Engineer: The target is Spo0E like sporulation regulatory protein: MVDNPETIQECIEKARQRLYQIANSHTELMHPEVIRQSMILDELINEYNKAIRLNGKTPRDKSPGMR

The starting antibody Fv, numbered sequentially along each chain, is: VH: QVQLVQSGAEVKKPGASVKVSCKAFGYTFTDYFIHWVRQAPGQGLEWVGWIDPYSGNTNYAQKFQGRVTMTRDTSISTAYMELSRLRSDDTAVYYCARLSSRGYGFTIWGQGTMVTVSS VL: DIQMTQSPSSVSASVGDRVTIACRASESIANVLNWYQQRPGKAPQLLIYAASKLASGVPSRFSGSGSGTDFTLTINSLQPEDFATYYCQQDLDEPLTFGGGTKLEIK

Computed backbone of the complex, before any changes:
């Protein structure tokens, strides 16, 4: 069974919140914990894009006003 | 060579405290969090929390909040985990662990410290 | 907290066998799952991250699959050094949580 996009979005929000917690204390750009969390977030975004394609949604929906 | 070396085994009575040390070798101590993971005899692994040796910031699993204190001494590249008000179900091997430099997961582990809590 | 459940708790197998170990999360963790191997008296060693990616130096007879809540570790053509305990671990949310373990024993 393929995870649905809404469930993956909840995982993305959890991962984003954890990234904020790790990054807020004296951020080091190359800190391994930041690297780990960024990689987790990237993987989740990729899974979201796969789920959108499998559910027939267009992968190129863009918000108006992106700069 | 990168390694973590822990203090020796401890035997404690219920109600006491224990402090386990984890000394880092072969890398810059303040560049990596130190995580603590315990394993009761014949049981699985349980995450306790982490300390950032750079800032001293910590994050503990809620189960241990109020009983665990993680500290470090950067002058000797050593992290500490102290667990108070010990009970028999705190009997476990306590590991310190660190991520790989690429952040994939826990690839550097101490040898473990057995803590036995018995009346 | 995200609970991780492994099955079976133990399995007996012979060298050359194919073994499959299951891991289930109490809620979706997408693909944010690691597998560890632990030999008796030793610390765990990372085998697989992101559900299916082999850690450095891990033989290709190990493979992982799954997404969401259900995950599988497969060991093809068991070798003598593979008799150990295996743990899944979710890395999505703190507290980090592990499965109860699956002990792989020689038949």
């Amino acid at each position: 069974m393929v995870d649905n996009p809404e469930t993956i979005q909840e995982c993305i929000e959890k991962a984003r919140q954890r990234l904020y917690q790790i990054a807020n204390s004296h951020t080091e750009l190359m800190h391994p914990e930041v690297i780990r969390q960024s990689m987790i977030l990237d993987e989740l975004i990729n899974e979201y894009n796969k789920a959108i394609r499998l559910n027939g949604k267009t992968p190129r929906d863009k918000s108006p006003g992106m700069r | 060579q990168v390694q973590l070396v822990q203090s020796g085994a401890e035997v404690k009575k219920p109600g006491a405290s224990v402090k386990v040390s984890c000394k880092a070798f072969g890398y810059t101590f303040t560049d990596y969090f130190i995580h603590w993971v315990r394993q009761a005899p014949g049981q699985g692994l349980e995450w306790v929390g982490w300390i950032d040796p750079y800032s001293g910031n910590t994050n503990y699993a809620q189960k241990f909040q109020g009983r665990v204190t993680m500290t470090r001494d950067t002058s000797i590249s050593t992290a500490y985990m102290e667990l108070s008000r010990l009970r028999s179900d705190d009997t476990a091997v306590y590991y310190c662990a660190r991520l790989s430099s690429r952040g994939y997961g826990f690839t550097i582990w101490g040898q473990g410290t057995m803590v036995t809590v018995s009346s | 907290d995200i609970q991780m459940t492994q099955s079976p708790s133990s399995v007996s197998a012979s060298v050359g066998d194919r073994v499959t170990i299951a891991c289930r999360a109490s809620e979706s963790i997408a693909n944010v799952l690691n597998w560890y191997q632990q030999r008796p008296g030793k610390a765990p060693q990372l085998l697989i991250y992101a559900a299916s990616k082999l850690a450095s130096g891990v033989p290709s007879r190990f493979s992982g699959s799954g997404s969401g809540t259900d995950f599988t570790l497969t060991i093809n053509s068991l070798q003598p050094e593979d008799f150990a305990t295996y743990y899944c671990q979710q890395d999505l949310d703190e507290p980090l949580t592990f499965g109860g373990g699956t002990k792989l024993e020689i038949k």

Analyst: All structures and binding outcomes here are computed predictions, not measurements.

Engineer: VH F33 rests against target I22, H31 and E33, and VL S28 hydrogen-bonds to target D3. Does VH F33→D + VL S28→H enhance binding?

Analyst: No, predicted binding is about the same, so the starting design remains the parent. The aspartate hydrogen-bonds to target H26 and H31 but sits near negatively charged E33, while the histidine trades the D3 bond for contact with target T7. Gains and losses may cancel.

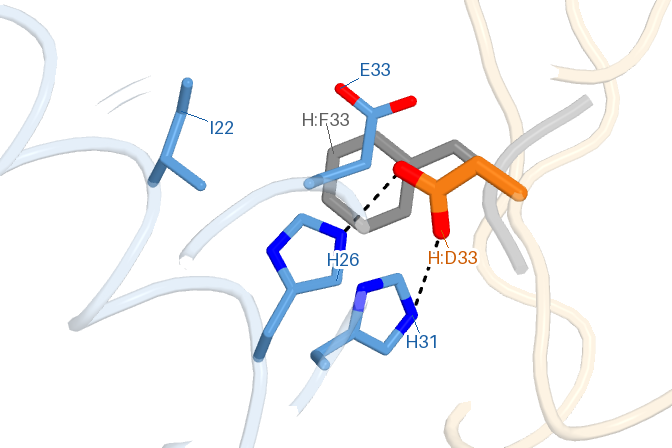
VH F33→D, with the old side chain gray, the new one orange, and target I22, H26, H31 and E33 blue. Throughout, dashed lines are the polar contacts of just the one model drawn; the text goes by what most predictions agree on, which may be fewer bonds.

Engineer: VH S101 grazes target P32, and VH Y104 has no steady contact. Does VH S101→G + VH Y104→L weaken binding?

Analyst: No, modelled binding looks unaffected. The glycine makes no lasting contact, and the leucine meets target R36, M39 and I40 without evident net benefit.

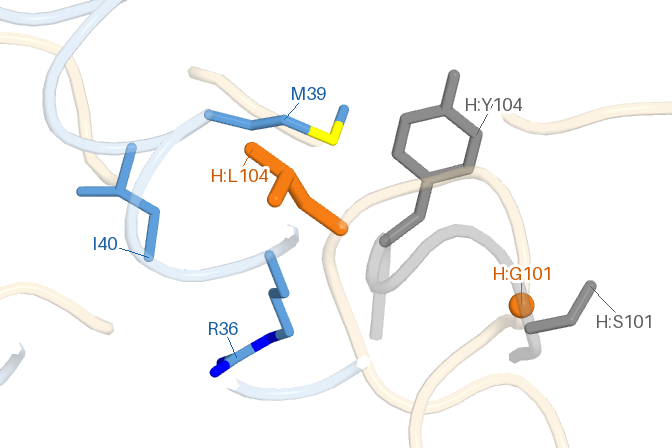
VH S101→G + VH Y104→L with target R36, M39 and I40.

Engineer: VH F33→L + VL A30→V replaces that same phenylalanine and an alanine that brushes target D3, C11 and L44. Which binds more tightly, this design or the parent?

Analyst: Neither; they are predicted to be equivalent. The valine nestles against target I8, C11, L44 and E47, but the leucine keeps only target E33, possibly offsetting that gain.

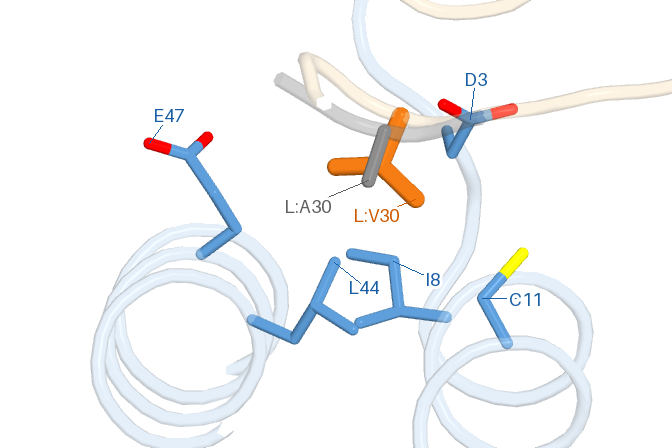
VL A30→V with target D3, I8, C11, L44 and E47.

Engineer: VH D52 hardly reaches target S25, and VL N31 skims target E43. After VH D52→N + VL N31→I, does binding go down?

Analyst: No, predicted binding goes up, and this becomes the parent. The asparagine hydrogen-bonds to the backbone of target S25, and the isoleucine lies against target E43 and E47. A neutral hydrogen-bond donor and extra packing could both help, but their effects cannot be separated.

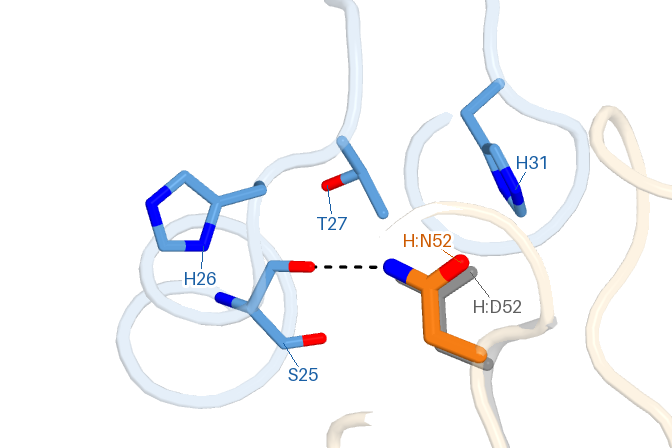
VH D52→N with target S25, H26, T27 and H31.

Engineer: VH F33 now contacts target T27, H31 and E33, and VL A30 contacts target C11. Does VH F33→A + VL A30→Y enhance binding?

Analyst: No, predicted binding falls sharply, and no reliable pose emerges. Removing one ring may leave a gap, while adding the other may crowd the target's helices.

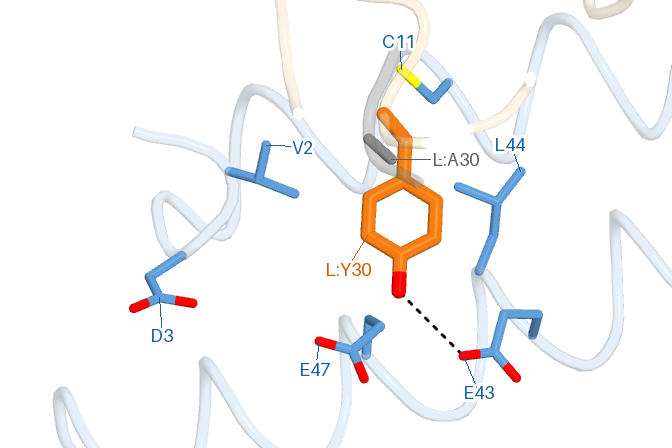
VL A30→Y with target C11, E43, L44 and E47.

Engineer: VH D31 makes a backbone hydrogen bond to target H31, and VH N57 leans on target S25. Does VH D31→P + VH N57→E weaken binding?

Analyst: Yes, it is predicted to. The proline keeps the backbone bond and the glutamate hydrogen-bonds to target S25. However, VH W50 and S55 lose contacts with that serine, which may outweigh the new bond.

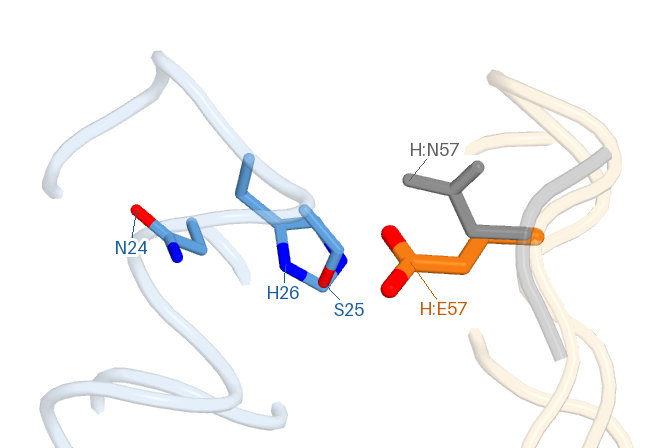
VH N57→E with target N24, S25 and H26.

Engineer: VL D91 forms salt bridges with target R18 and R36, plus a backbone bond to R18. VL L92 sits against target C11 and K14. Which binds more tightly, VL D91→V + VL L92→E or the parent?

Analyst: The parent, by a wide predicted margin. The design cannot be placed confidently, plausibly because it removes the arginines' charge partner and puts a charge into a nonpolar contact.

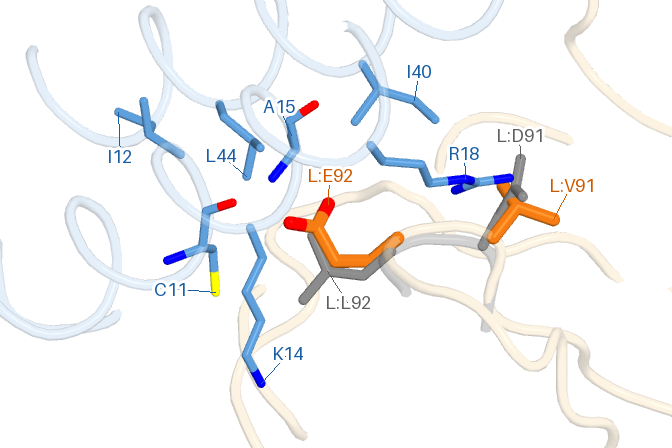
VL D91→V + VL L92→E laid onto the parent's pose, with target C11, K14 and R18.

Engineer: VH D31→I + VL L92→V changes the residue bonded to target H31 and the leucine on target C11 and K14. Does binding drop?

Analyst: Yes, computed binding drops steeply, leaving the pose uncertain. Valine may be too short to fill the leucine's place, though the VH substitution could contribute.

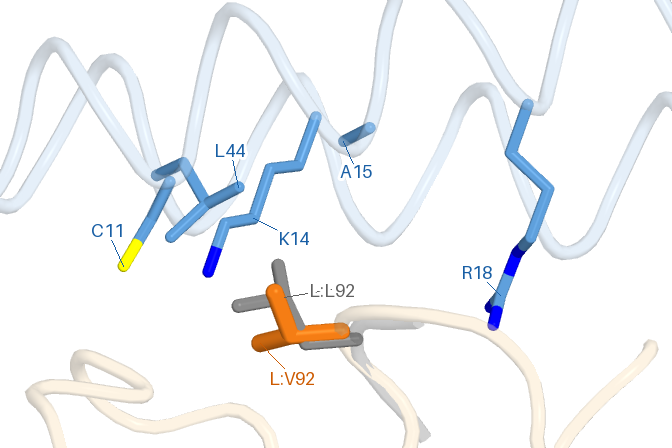
VL L92→V with target C11, K14, A15, R18 and L44.

Engineer: VH T30 has no stable contact, while VL D91 pairs with target R18 and R36. Does VH T30→S + VL D91→E improve binding?

Analyst: No, predicted binding is essentially unaltered. The serine makes a backbone bond to target H31. The glutamate loses the salt bridge to target R18 but keeps that backbone bond and the R36 bridge, so preserving the negative charge may suffice.

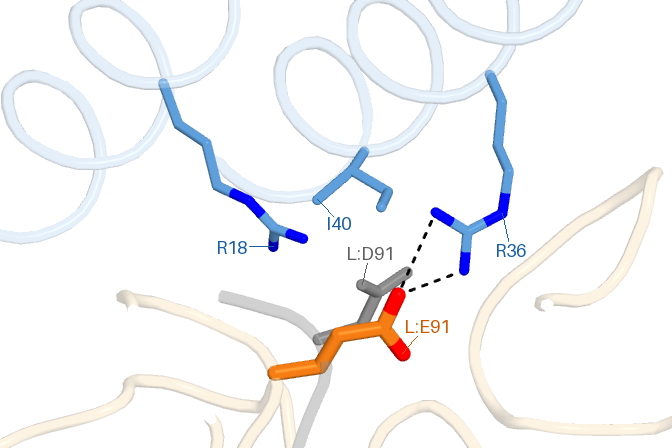
VL D91→E with target R18, R36 and I40.

Engineer: Framework residue VL Y49 grazes target M39, and VL L92 contacts target C11 and K14. Does VL Y49→F + VL L92→G weaken binding?

Analyst: Yes, greatly in the prediction, with no dependable pose. Glycine removes the leucine's packing surface and may loosen the loop, a likelier cause than the missing tyrosine hydroxyl.

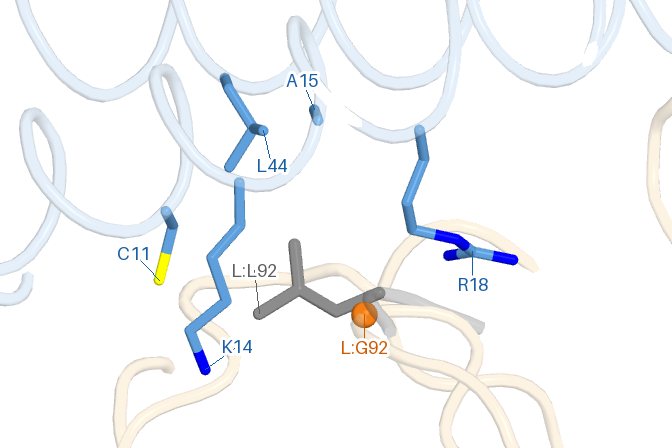
VL L92→G with target C11, K14, A15, R18 and L44.

Engineer: VH F33 touches target T27, H31 and E33, while VH R102 only brushes target I35 and M39. Which binds more tightly, VH F33→S + VH R102→F or the parent?

Analyst: The parent is predicted to. Serine may offer too little packing surface, but the design's pose is too uncertain to implicate either substitution.

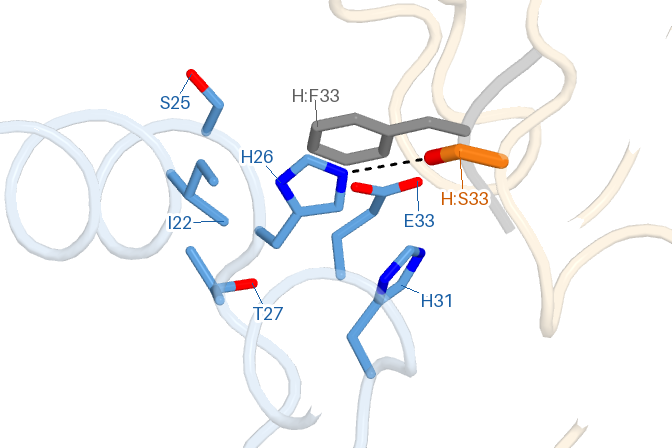
VH F33→S with target I22, T27, H31 and E33.

Engineer: VH G103 skims target P32 and R36, and VL L92 rests on target C11 and K14. After VH G103→W + VL L92→Y, does binding go down?

Analyst: Yes, modelled binding goes far down, without a settled pose. Either bulky ring might be hard to accommodate against the helices.

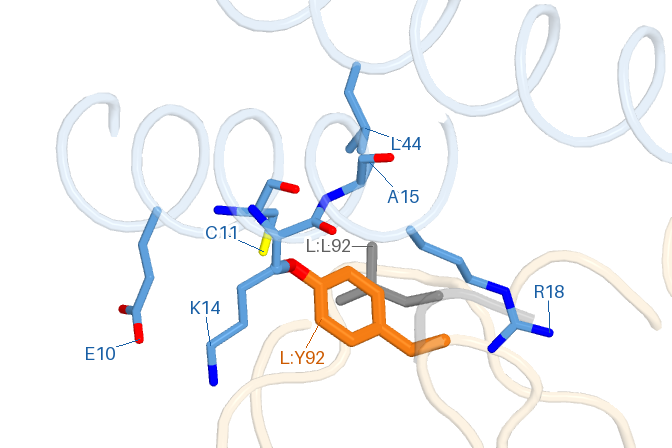
VL L92→Y with target E10, C11, K14 and R18.

Engineer: VH N52 bonds to the backbone of target S25, and VL V32 lies against target I40 and L44. Does VH N52→D + VL V32→K enhance binding?

Analyst: No, expected binding is much weaker, and the pose is unresolved. Lysine probably suits that hydrophobic patch poorly, and returning to aspartate removes a hydrogen-bond donor.

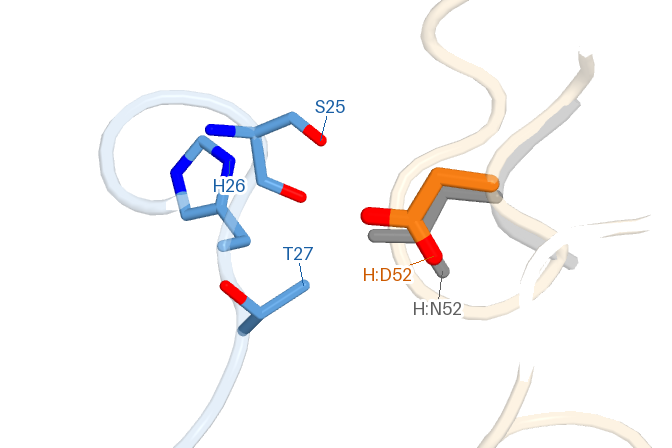
VH N52→D laid onto the parent's pose, with target S25, H26 and T27.

Engineer: VH H35 hydrogen-bonds to target E33. Does VH H35→A weaken binding?

Analyst: Yes, this substitution alone causes a large predicted loss, with no trustworthy pose. Alanine cannot make that bond, which may leave the target's glutamate without a partner.

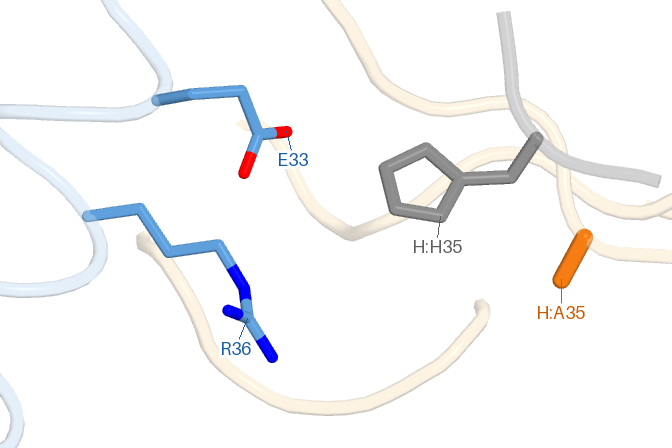
VH H35→A with target E33 and R36.

Engineer: VH N57 contacts target S25, and VL L92 contacts target C11 and K14. Which binds more tightly, VH N57→L + VL L92→W or the parent?

Analyst: The parent is predicted to bind far more tightly. The design's contacts are uncertain, but tryptophan may be too large for the site, and the VH substitution removes a polar group beside the target's serine.

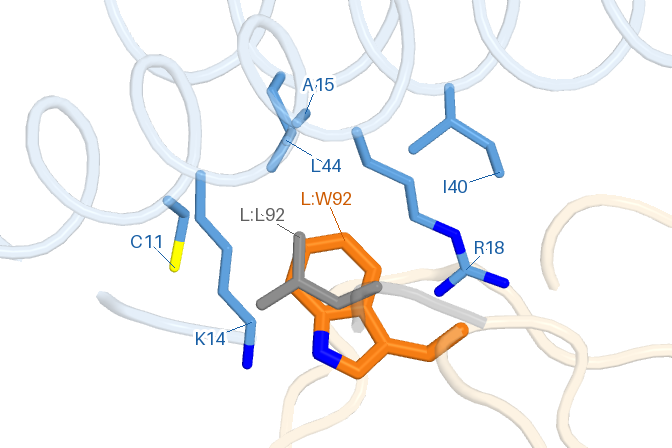
VL L92→W with target C11, K14, I40 and L44.

Engineer: VH F33→Y + VH R102→I alters the ring on target T27, H31 and E33 and the arginine grazing target I35 and M39. Does binding fall?

Analyst: Yes, computed binding falls. With no reliable pose, the contacts do not explain why.

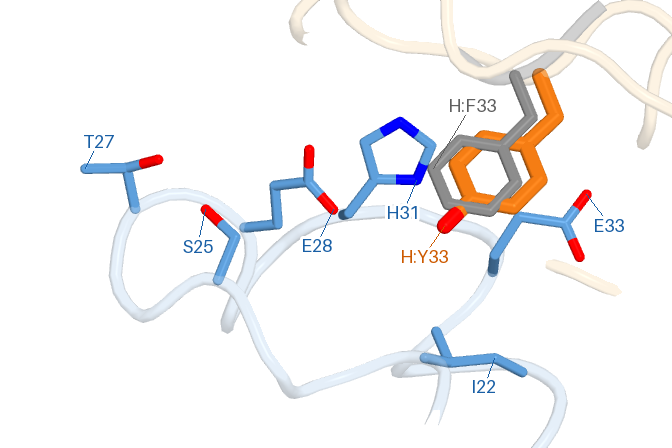
VH F33→Y with target I22, T27, H31 and E33.

Engineer: VL D93 makes only glancing contact with target K14 and R18. Does VL D93→V enhance binding?

Analyst: Yes, predicted binding improves greatly, and this becomes the parent. The valine settles against target K14, suggesting that the lysine's hydrocarbon stem offers more here than its charge. Contacts also shift around VH T30 and D31, so the benefit may not be entirely local.

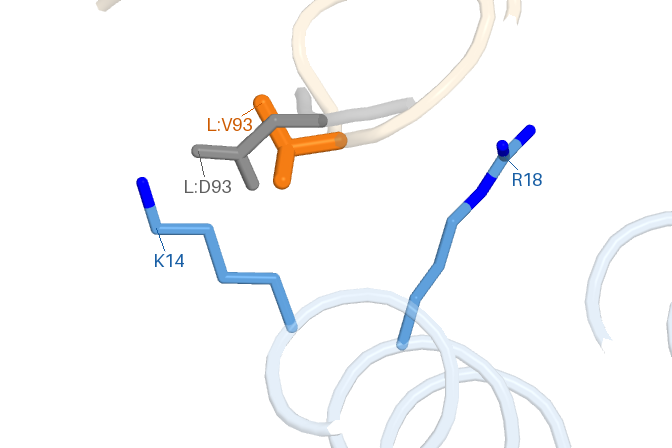
VL D93→V with target K14 and R18.

Engineer: Which design is best overall?

Analyst: The one carrying VH D52→N + VL N31→I + VL D93→V. It is predicted to bind far better than the start, with moderate confidence in its interface: VH: QVQLVQSGAEVKKPGASVKVSCKAFGYTFTDYFIHWVRQAPGQGLEWVGWINPYSGNTNYAQKFQGRVTMTRDTSISTAYMELSRLRSDDTAVYYCARLSSRGYGFTIWGQGTMVTVSS VL: DIQMTQSPSSVSASVGDRVTIACRASESIAIVLNWYQQRPGKAPQLLIYAASKLASGVPSRFSGSGSGTDFTLTINSLQPEDFATYYCQQDLVEPLTFGGGTKLEIK

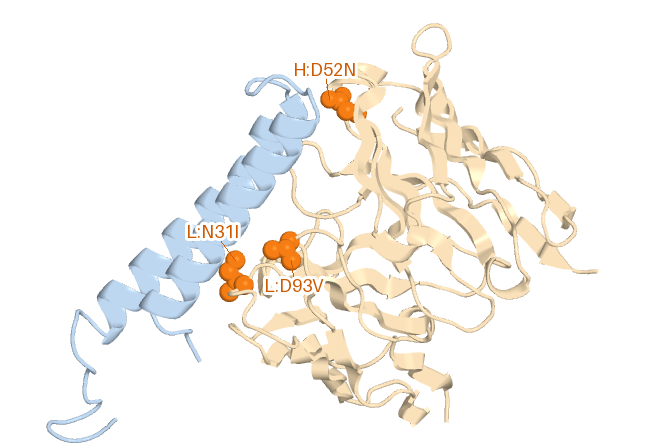
The final complex, with the target pale blue, the binder pale orange and the substituted side chains as orange spheres.

Engineer: What does this target want from a binder?

Analyst: The predictions favor medium-sized nonpolar VL side chains against the target's helices: I31 on target E43 and E47, V32 on target I40 and L44, L92 on target C11 and K14, and V93 on target K14. They also favor an acid at VL 91, near target R18 and R36. Salt bridges from VL E27, K53 and E94 to target K14, E43 and R18, respectively, complete that side.

In VH, they favor keeping H35, although its bond to target E33 is not evident in the final model. VH N52 supplies a neutral hydrogen-bonding group, ultimately to target H31, but its benefit is inseparable from that of VL I31. VH F33 covers target I22, H31 and E33, though designs with aspartate or leucine there hold level.

The predictions argue against shrinking, enlarging or charging VL L92, making VL 91 nonpolar, or placing lysine at VL 32 or tyrosine at VL 30. Each of those warnings rests on paired substitutions, so the clearest single lessons are histidine at VH 35 and valine at VL 93.